The target is a putative two-component transcriptional regulator of the winged helix family from Paludibacter, possibly just one domain of it.

Target sequence: MENERIIFKAHSEALEKLLKTPSYTIGAYSIDVQKKTLTLGAETTRLTNKELHLLILLAANPNVMLERKYLLETIWDENNYFNGRSMDVYLCKLRKLLKADTNLIIINIHGKGYKLIAPSK

Starting binder: SREEAEELFGELLKIMKENTKEFYEAFRKVKSREEYRKLERNFREFRKDAADLMRELLEEMLQ

Every verdict on binding comes from a predicted interface, so structures and outcomes alike are computed, not measured.

## Design 1: Leu39Val

With Leu39Val, the binder would probably hold the target less well than the starting design, our first running best. Leu39 sits on the binder's second helix and has no steady contact with the target, yet the shorter, branched valine leaves the complex without a reliable pose. The contacts don't explain this loss.

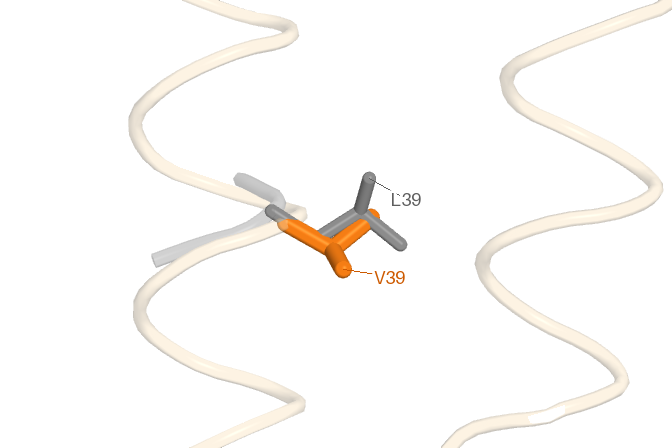
The Leu39Val swap, with the old side chain in gray and the new one in orange; target residues, blue in these close-ups, are too distant to appear here. The close-ups each come from a single predicted structure, whose polar contacts are dashed; the discussion ignores those that don't recur across predictions.

## Design 2: Glu11Pro + Leu53Trp

Glu11Pro + Leu53Trp comes out as a large predicted regression from the running best. Glu11, on the binder's first helix, forms a salt bridge with the target's Arg95, while Leu53, on the second, rests against the target's Val89, Cys92 and Lys93. After the swaps, the binder can't be placed with confidence. Proline removes the charge and tends to disrupt helices, and tryptophan may be too bulky, so either could be responsible.

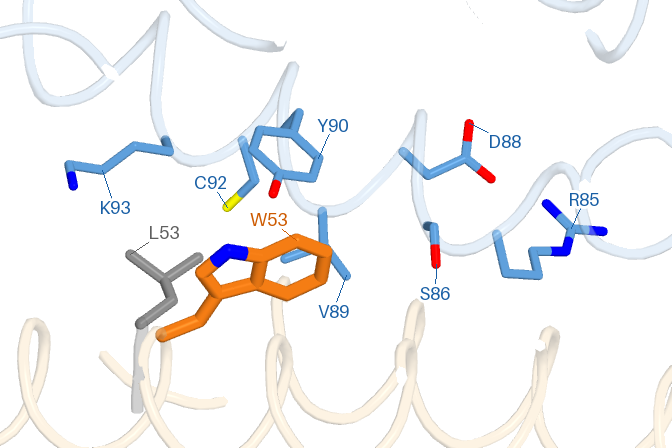
Leu53Trp laid onto the earlier design's pose, near the target's Val89, Tyr90, Cys92 and Lys93.

## Design 3: Glu11Arg

Glu11Arg is expected to yield a looser binder. The negative side chain that paired with the target's Arg95 becomes a positive one, and no dependable pose emerges. The likely cost is the lost salt bridge, perhaps compounded by repulsion between the arginines.

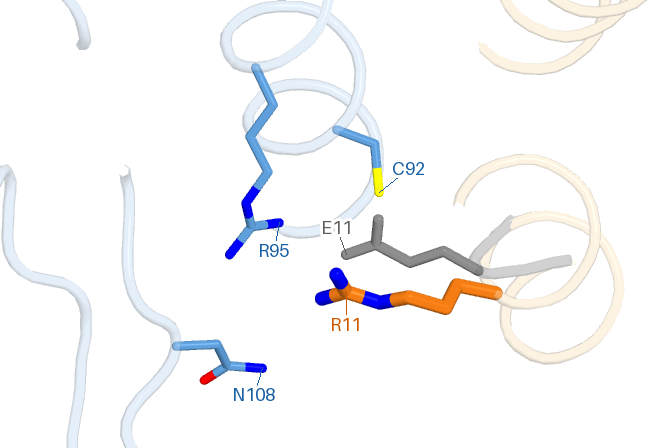
Glu11Arg beside the target's Cys92, Arg95 and Asn108.

## Design 4: Glu4Met + Leu8Arg

If Glu4Met + Leu8Arg were made, binding would probably suffer. On the binder's first helix, Glu4 pairs with the target's Lys99, and Leu8 lies against the target's Cys92 and Lys96. The new model is too uncertain to show what replaces those contacts. An arginine seems a poor match for such a positive neighborhood, but its effect can't be separated from the methionine's.

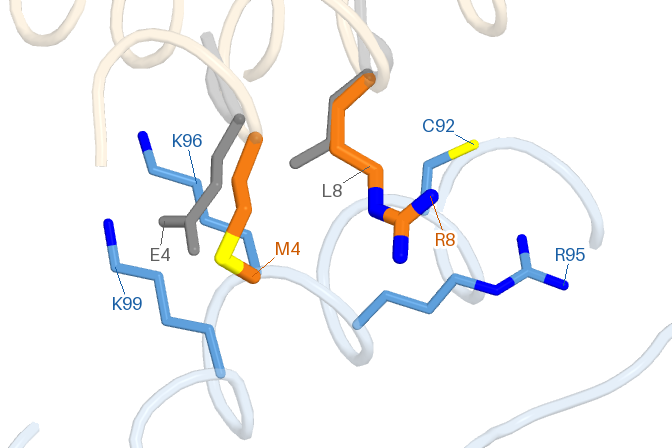
Glu4Met and Leu8Arg with the target's Cys92, Arg95, Lys96 and Lys99.

## Design 5: Glu11Gln

Glu11Gln is a predicted step back from the running best. Glutamine keeps roughly the size and shape of glutamate but can't form a salt bridge with the target's Arg95, and the pose again becomes uncertain. Since even this gentle substitution falls short, the negative charge itself seems to matter.

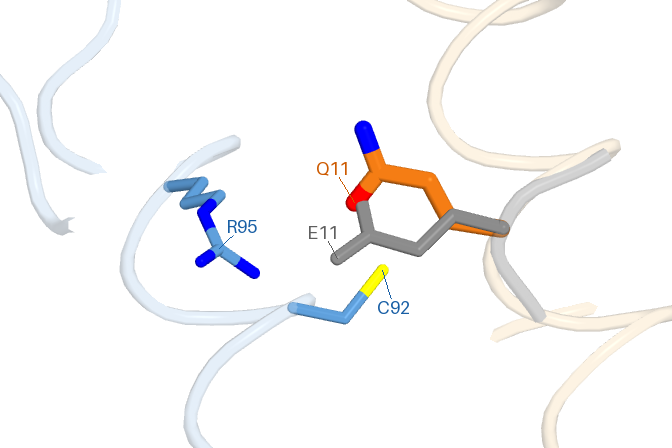
Glu11Gln next to the target's Cys92 and Arg95.

## Design 6: Leu53Ala

Leu53Ala is predicted to give a much looser binder. The leucine covers the target's Val89, Cys92 and Lys93 along one face of a helix, and with alanine there is no convincing complex. A lone methyl group probably leaves that patch unfilled. Together with the tryptophan in design 2, this hints that a medium-sized hydrophobic residue fits best, though only alanine is tested alone.

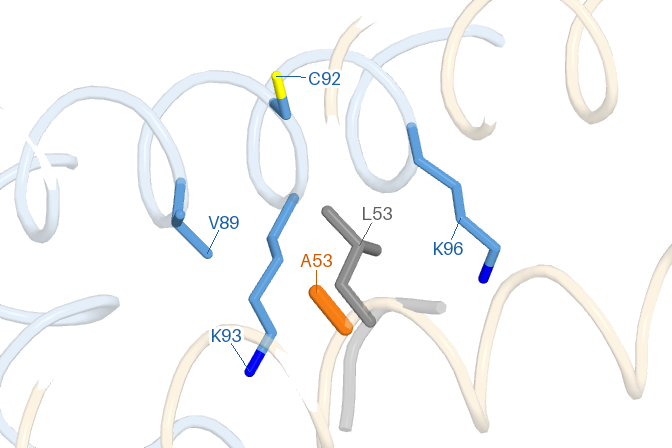
Leu53Ala facing the target's Val89, Cys92, Lys93 and Lys96.

## Design 7: Ile15Thr

With Ile15Thr, binding would probably be badly compromised. Ile15, midway along the binder's first helix, nestles against the target's Arg85, Asp88 and Val89, and the threonine version finds no trustworthy pose. Threonine is branched like isoleucine but smaller and polar, so it likely gives up hydrophobic contact with the valine and the carbon portions of its charged neighbors.

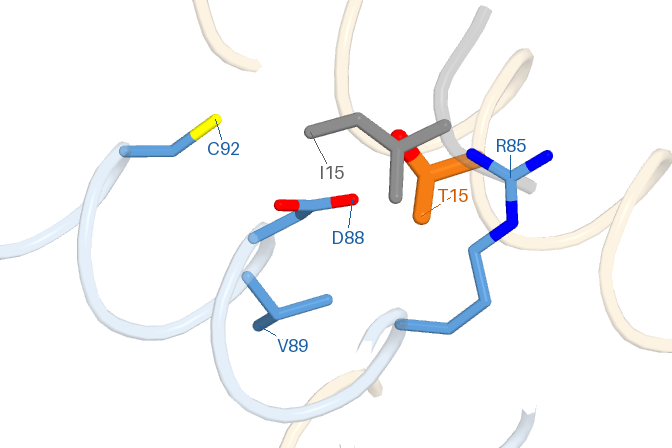
Ile15Thr among the target's Arg85, Asp88, Val89 and Cys92.

## Design 8: Glu56Gln

Glu56Gln shows essentially no predicted change from the running best, which stays as it is. Glu56, on the binder's second helix, loses its salt bridge to the target's Lys93, and the glutamine only grazes the target's Lys96. However, the binder's Asp52 takes over the bridge to Lys93, which may explain why this charge is dispensable. The binder's Leu8 also trades contact with the target's Cys92 for Arg95.

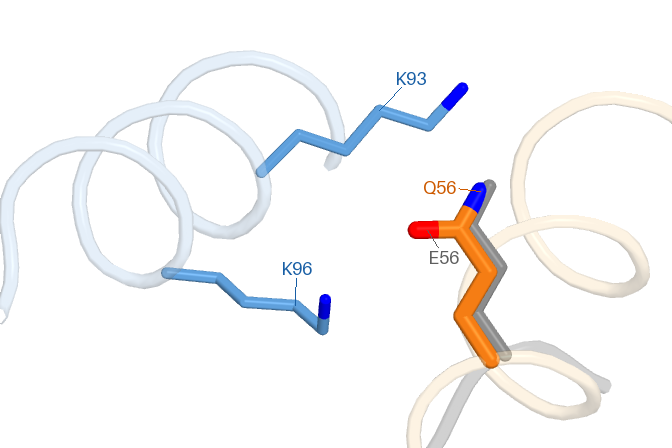
Glu56Gln near the target's Lys93 and Lys96.

## Design 9: Glu22Arg

Glu22Arg is expected to loosen the binder's hold. Glu22 lies against Arg85, in a loop of the target, and forms a salt bridge with it. With the charge reversed, the binder has no well-defined placement, plausibly because an attraction has turned into a repulsion.

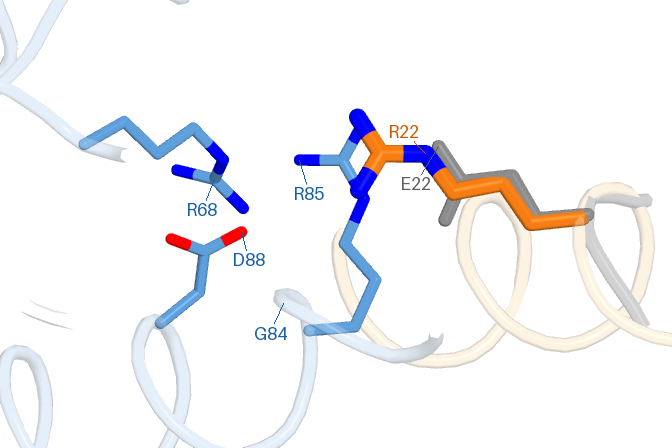
Glu22Arg laid onto the earlier design's pose, with the target's Arg68, Gly84, Arg85 and Asp88.

## Design 10: Glu35Asp

If Glu35Asp were made, binding would probably improve, and this design becomes the running best. Glu35, on the binder's second helix, has no lasting contact with the target. Aspartate keeps the charge on a side chain one carbon shorter and just brushes the target's Phe82. So faint a contact doesn't account for the gain.

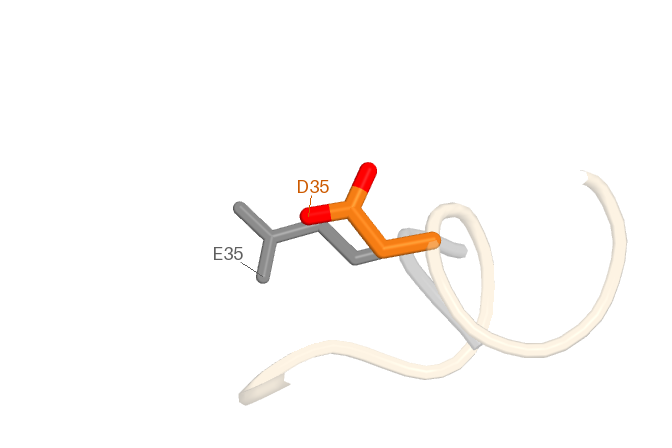
Glu35Asp, with no target residue close enough to be drawn.

## Design 11: Glu11Arg with Asp35

Glu11Arg, now on top of Asp35, is a large predicted regression. In this running best, the binder's Glu11 leans on the target's Cys92 as well as pairing with Arg95. Arginine once more leaves the pose unresolved, which supports the idea that this position needs a negative charge.

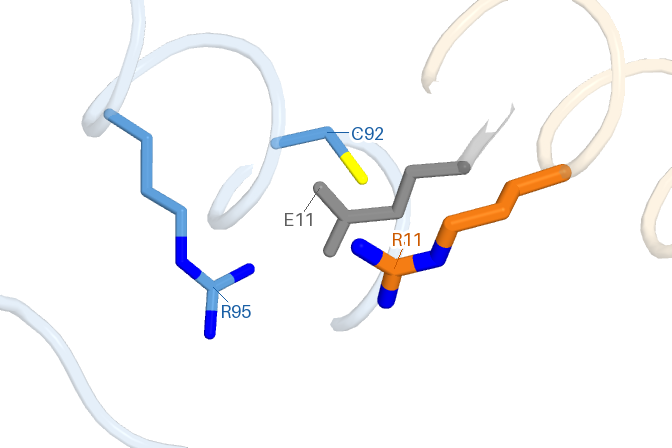
Glu11Arg alongside the target's Cys92 and Arg95.

## Design 12: Leu39Val + Glu60Asp

Leu39Val + Glu60Asp is predicted to yield a tighter binder, and both swaps join the running best. By now the binder's Leu39 touches the target's Phe82, and valine keeps that contact. Near the end of the second helix, Glu60 bridges to the target's Lys96 and Lys99, whereas the shorter aspartate reaches only Lys96. The binder's Asn42 also gains contact with the target's Asn83.

Neither swap can take the credit alone. Leu39Val was unfavorable in design 1, so its effect may depend on the residues around it, or Asp60 may outweigh it.

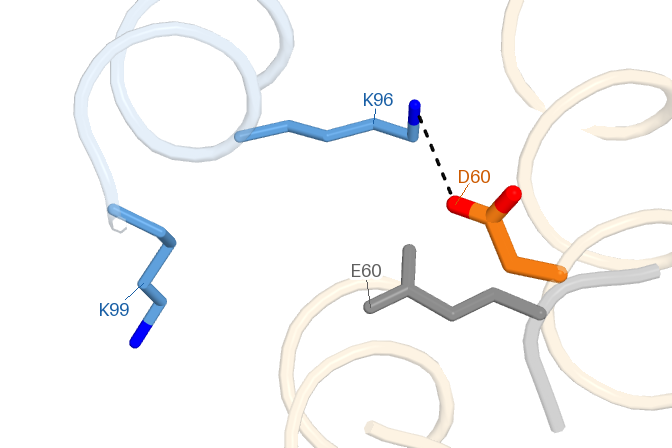
Glu60Asp with the target's Lys96 and Lys99.

## Design 13: Glu11Val + Leu12Ile

With Glu11Val + Leu12Ile, binding would probably be far weaker. The binder's Glu11 contacts the target's Cys92 and Arg95, while Leu12 only skims the target's Val89. The variant has no credible pose. Losing the salt bridge fits the earlier results at position 11, but adjacent beta-branched residues may also strain the helix, so the blame can't be assigned.

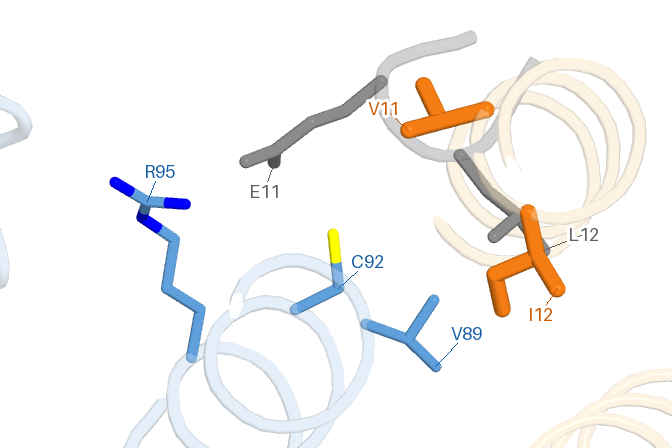
Glu11Val and Leu12Ile near the target's Val89, Cys92 and Arg95.

## Design 14: Asn19His

Asn19His falls behind the running best in the prediction. Asn19, on the binder's first helix, sits against the target's Arg85 and hydrogen-bonds to its backbone. Histidine keeps the contact but loses the hydrogen bond, and the binder's Asn42 slips away from the target's Asn83. The small amide probably meets this loop at a distance and angle that a ring can't match.

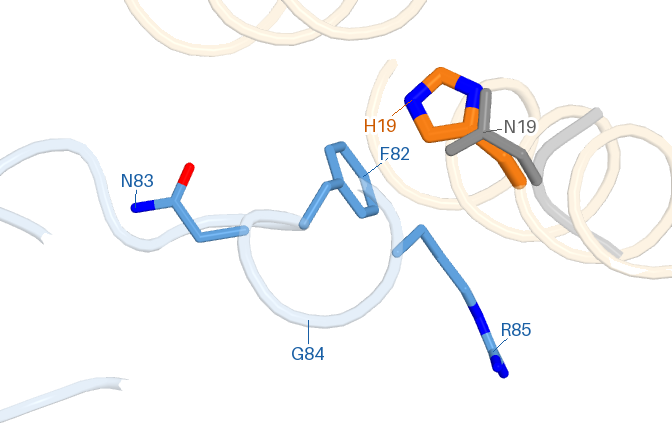
Asn19His beside the target's Phe82, Asn83, Gly84 and Arg85.

## Design 15: Leu12Phe + Phe46Tyr

Leu12Phe + Phe46Tyr is expected to give a much looser binder. Leu12 makes only glancing contact with the target's Val89. Phe46, on the second helix, presses on the target's Arg85 and Val89, with a backbone hydrogen bond linking it to the target's Ser86. Both swaps add bulk near Val89, and crowding could be why no reliable complex appears.

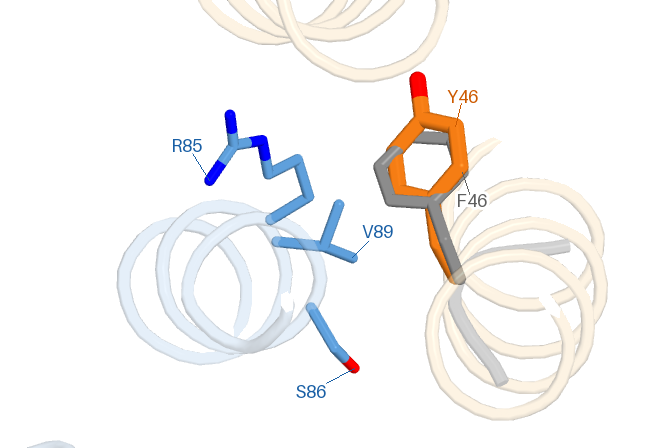
Phe46Tyr with the target's Arg85, Ser86 and Val89.

## Design 16: Phe46Tyr

If Phe46Tyr were made alone, binding would probably be severely weakened. Where phenylalanine sat against the target's Arg85 and Val89, tyrosine gives no settled pose. The only difference is a hydroxyl, which may lack room or a hydrogen-bonding partner. This swap is enough to explain design 15, leaving the effect of Leu12Phe unknown.

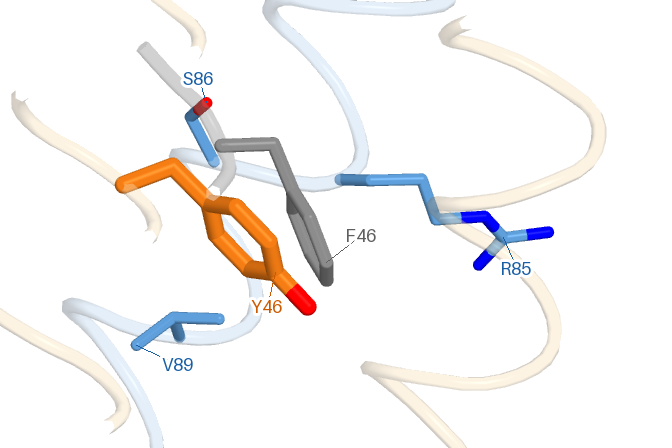
Phe46Tyr on its own, facing the target's Arg85, Ser86 and Val89.

## Design 17: Glu4Leu

Glu4Leu is a predicted improvement and becomes the running best. The binder's Glu4 touches the target's Lys99 but no longer forms its original salt bridge, so there may be little to lose by dropping the charge. Leucine keeps the contact and plausibly suits the lysine's carbon chain, while also favoring a helix. Elsewhere, the binder's Lys29 gains contact with the target's Tyr81, and its Leu53 loses contact with the target's Cys92.

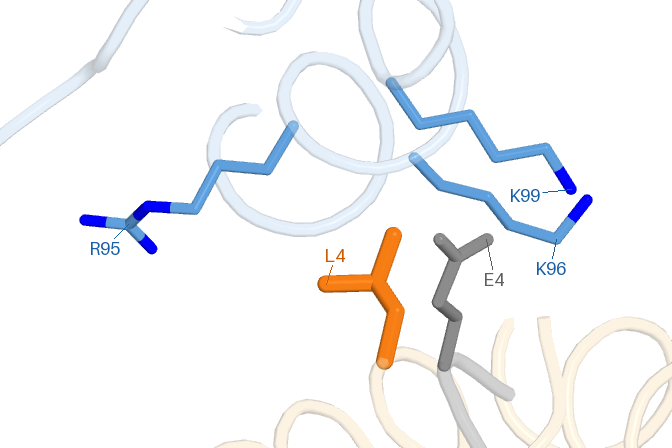
Glu4Leu near the target's Arg95, Lys96 and Lys99.

## Design 18: Leu8Asn + Phe43Ala

Leu8Asn + Phe43Ala is predicted to yield a far looser binder. Leu8 lies across the target's Cys92, Arg95 and Lys96, and Phe43, on the second helix, meets the target's Phe82. With a polar amide in one place and a methyl in the other, the binder can't be confidently positioned. Both swaps remove hydrophobic contact, and either could cause the drop.

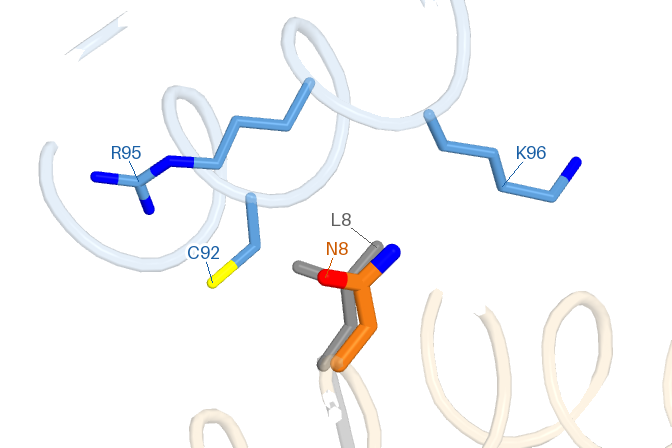
Leu8Asn with the target's Cys92, Arg95 and Lys96.

## The overall best

The best is design 17, which carries Glu4Leu + Glu35Asp + Leu39Val + Glu60Asp. It has a confidently modelled interface and is predicted to bind far better than the starting design.

Final binder: SRELAEELFGELLKIMKENTKEFYEAFRKVKSREDYRKVERNFREFRKDAADLMRELLEDMLQ

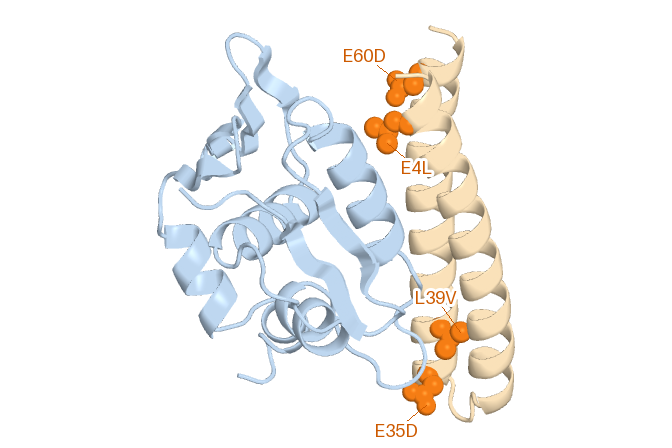
The whole final complex, with the target in pale blue, the binder in pale orange and the side chains that differ from the start as orange spheres.

## What this target wants

The predictions favor a hydrophobic center laid against the target's Arg85, Val89 and Lys93. The binder supplies it with Ile15, Phe46 and Leu53, and a single swap at any of them brings a large predicted loss. The binder's Leu8 extends this surface toward the target's Cys92 and Lys96, though it is only ever changed alongside another residue.

Around that center, they favor acids facing the target's positive side chains, above all Glu11 for the target's Arg95, and also Glu22 for its Arg85. The binder's Asn19 adds a hydrogen bond to the backbone of that same Arg85. Other charges look more negotiable: position 56 tolerates glutamine, position 60 keeps its bridge to the target's Lys96 as aspartate, and position 4 does better as leucine.

The final model also wraps the target's Tyr81 and Phe82 loop with the binder's Phe23, Ala26, Lys29, Asp35, Val39, Asn42 and Phe43, although most of these contacts aren't tested individually. The predicted gains come from modest swaps at the edges of the interface. The moves to avoid are shrinking the central hydrophobic side chains or making them polar, removing the charge at position 11, replacing Asn19 with histidine, and pointing arginines at the target's own.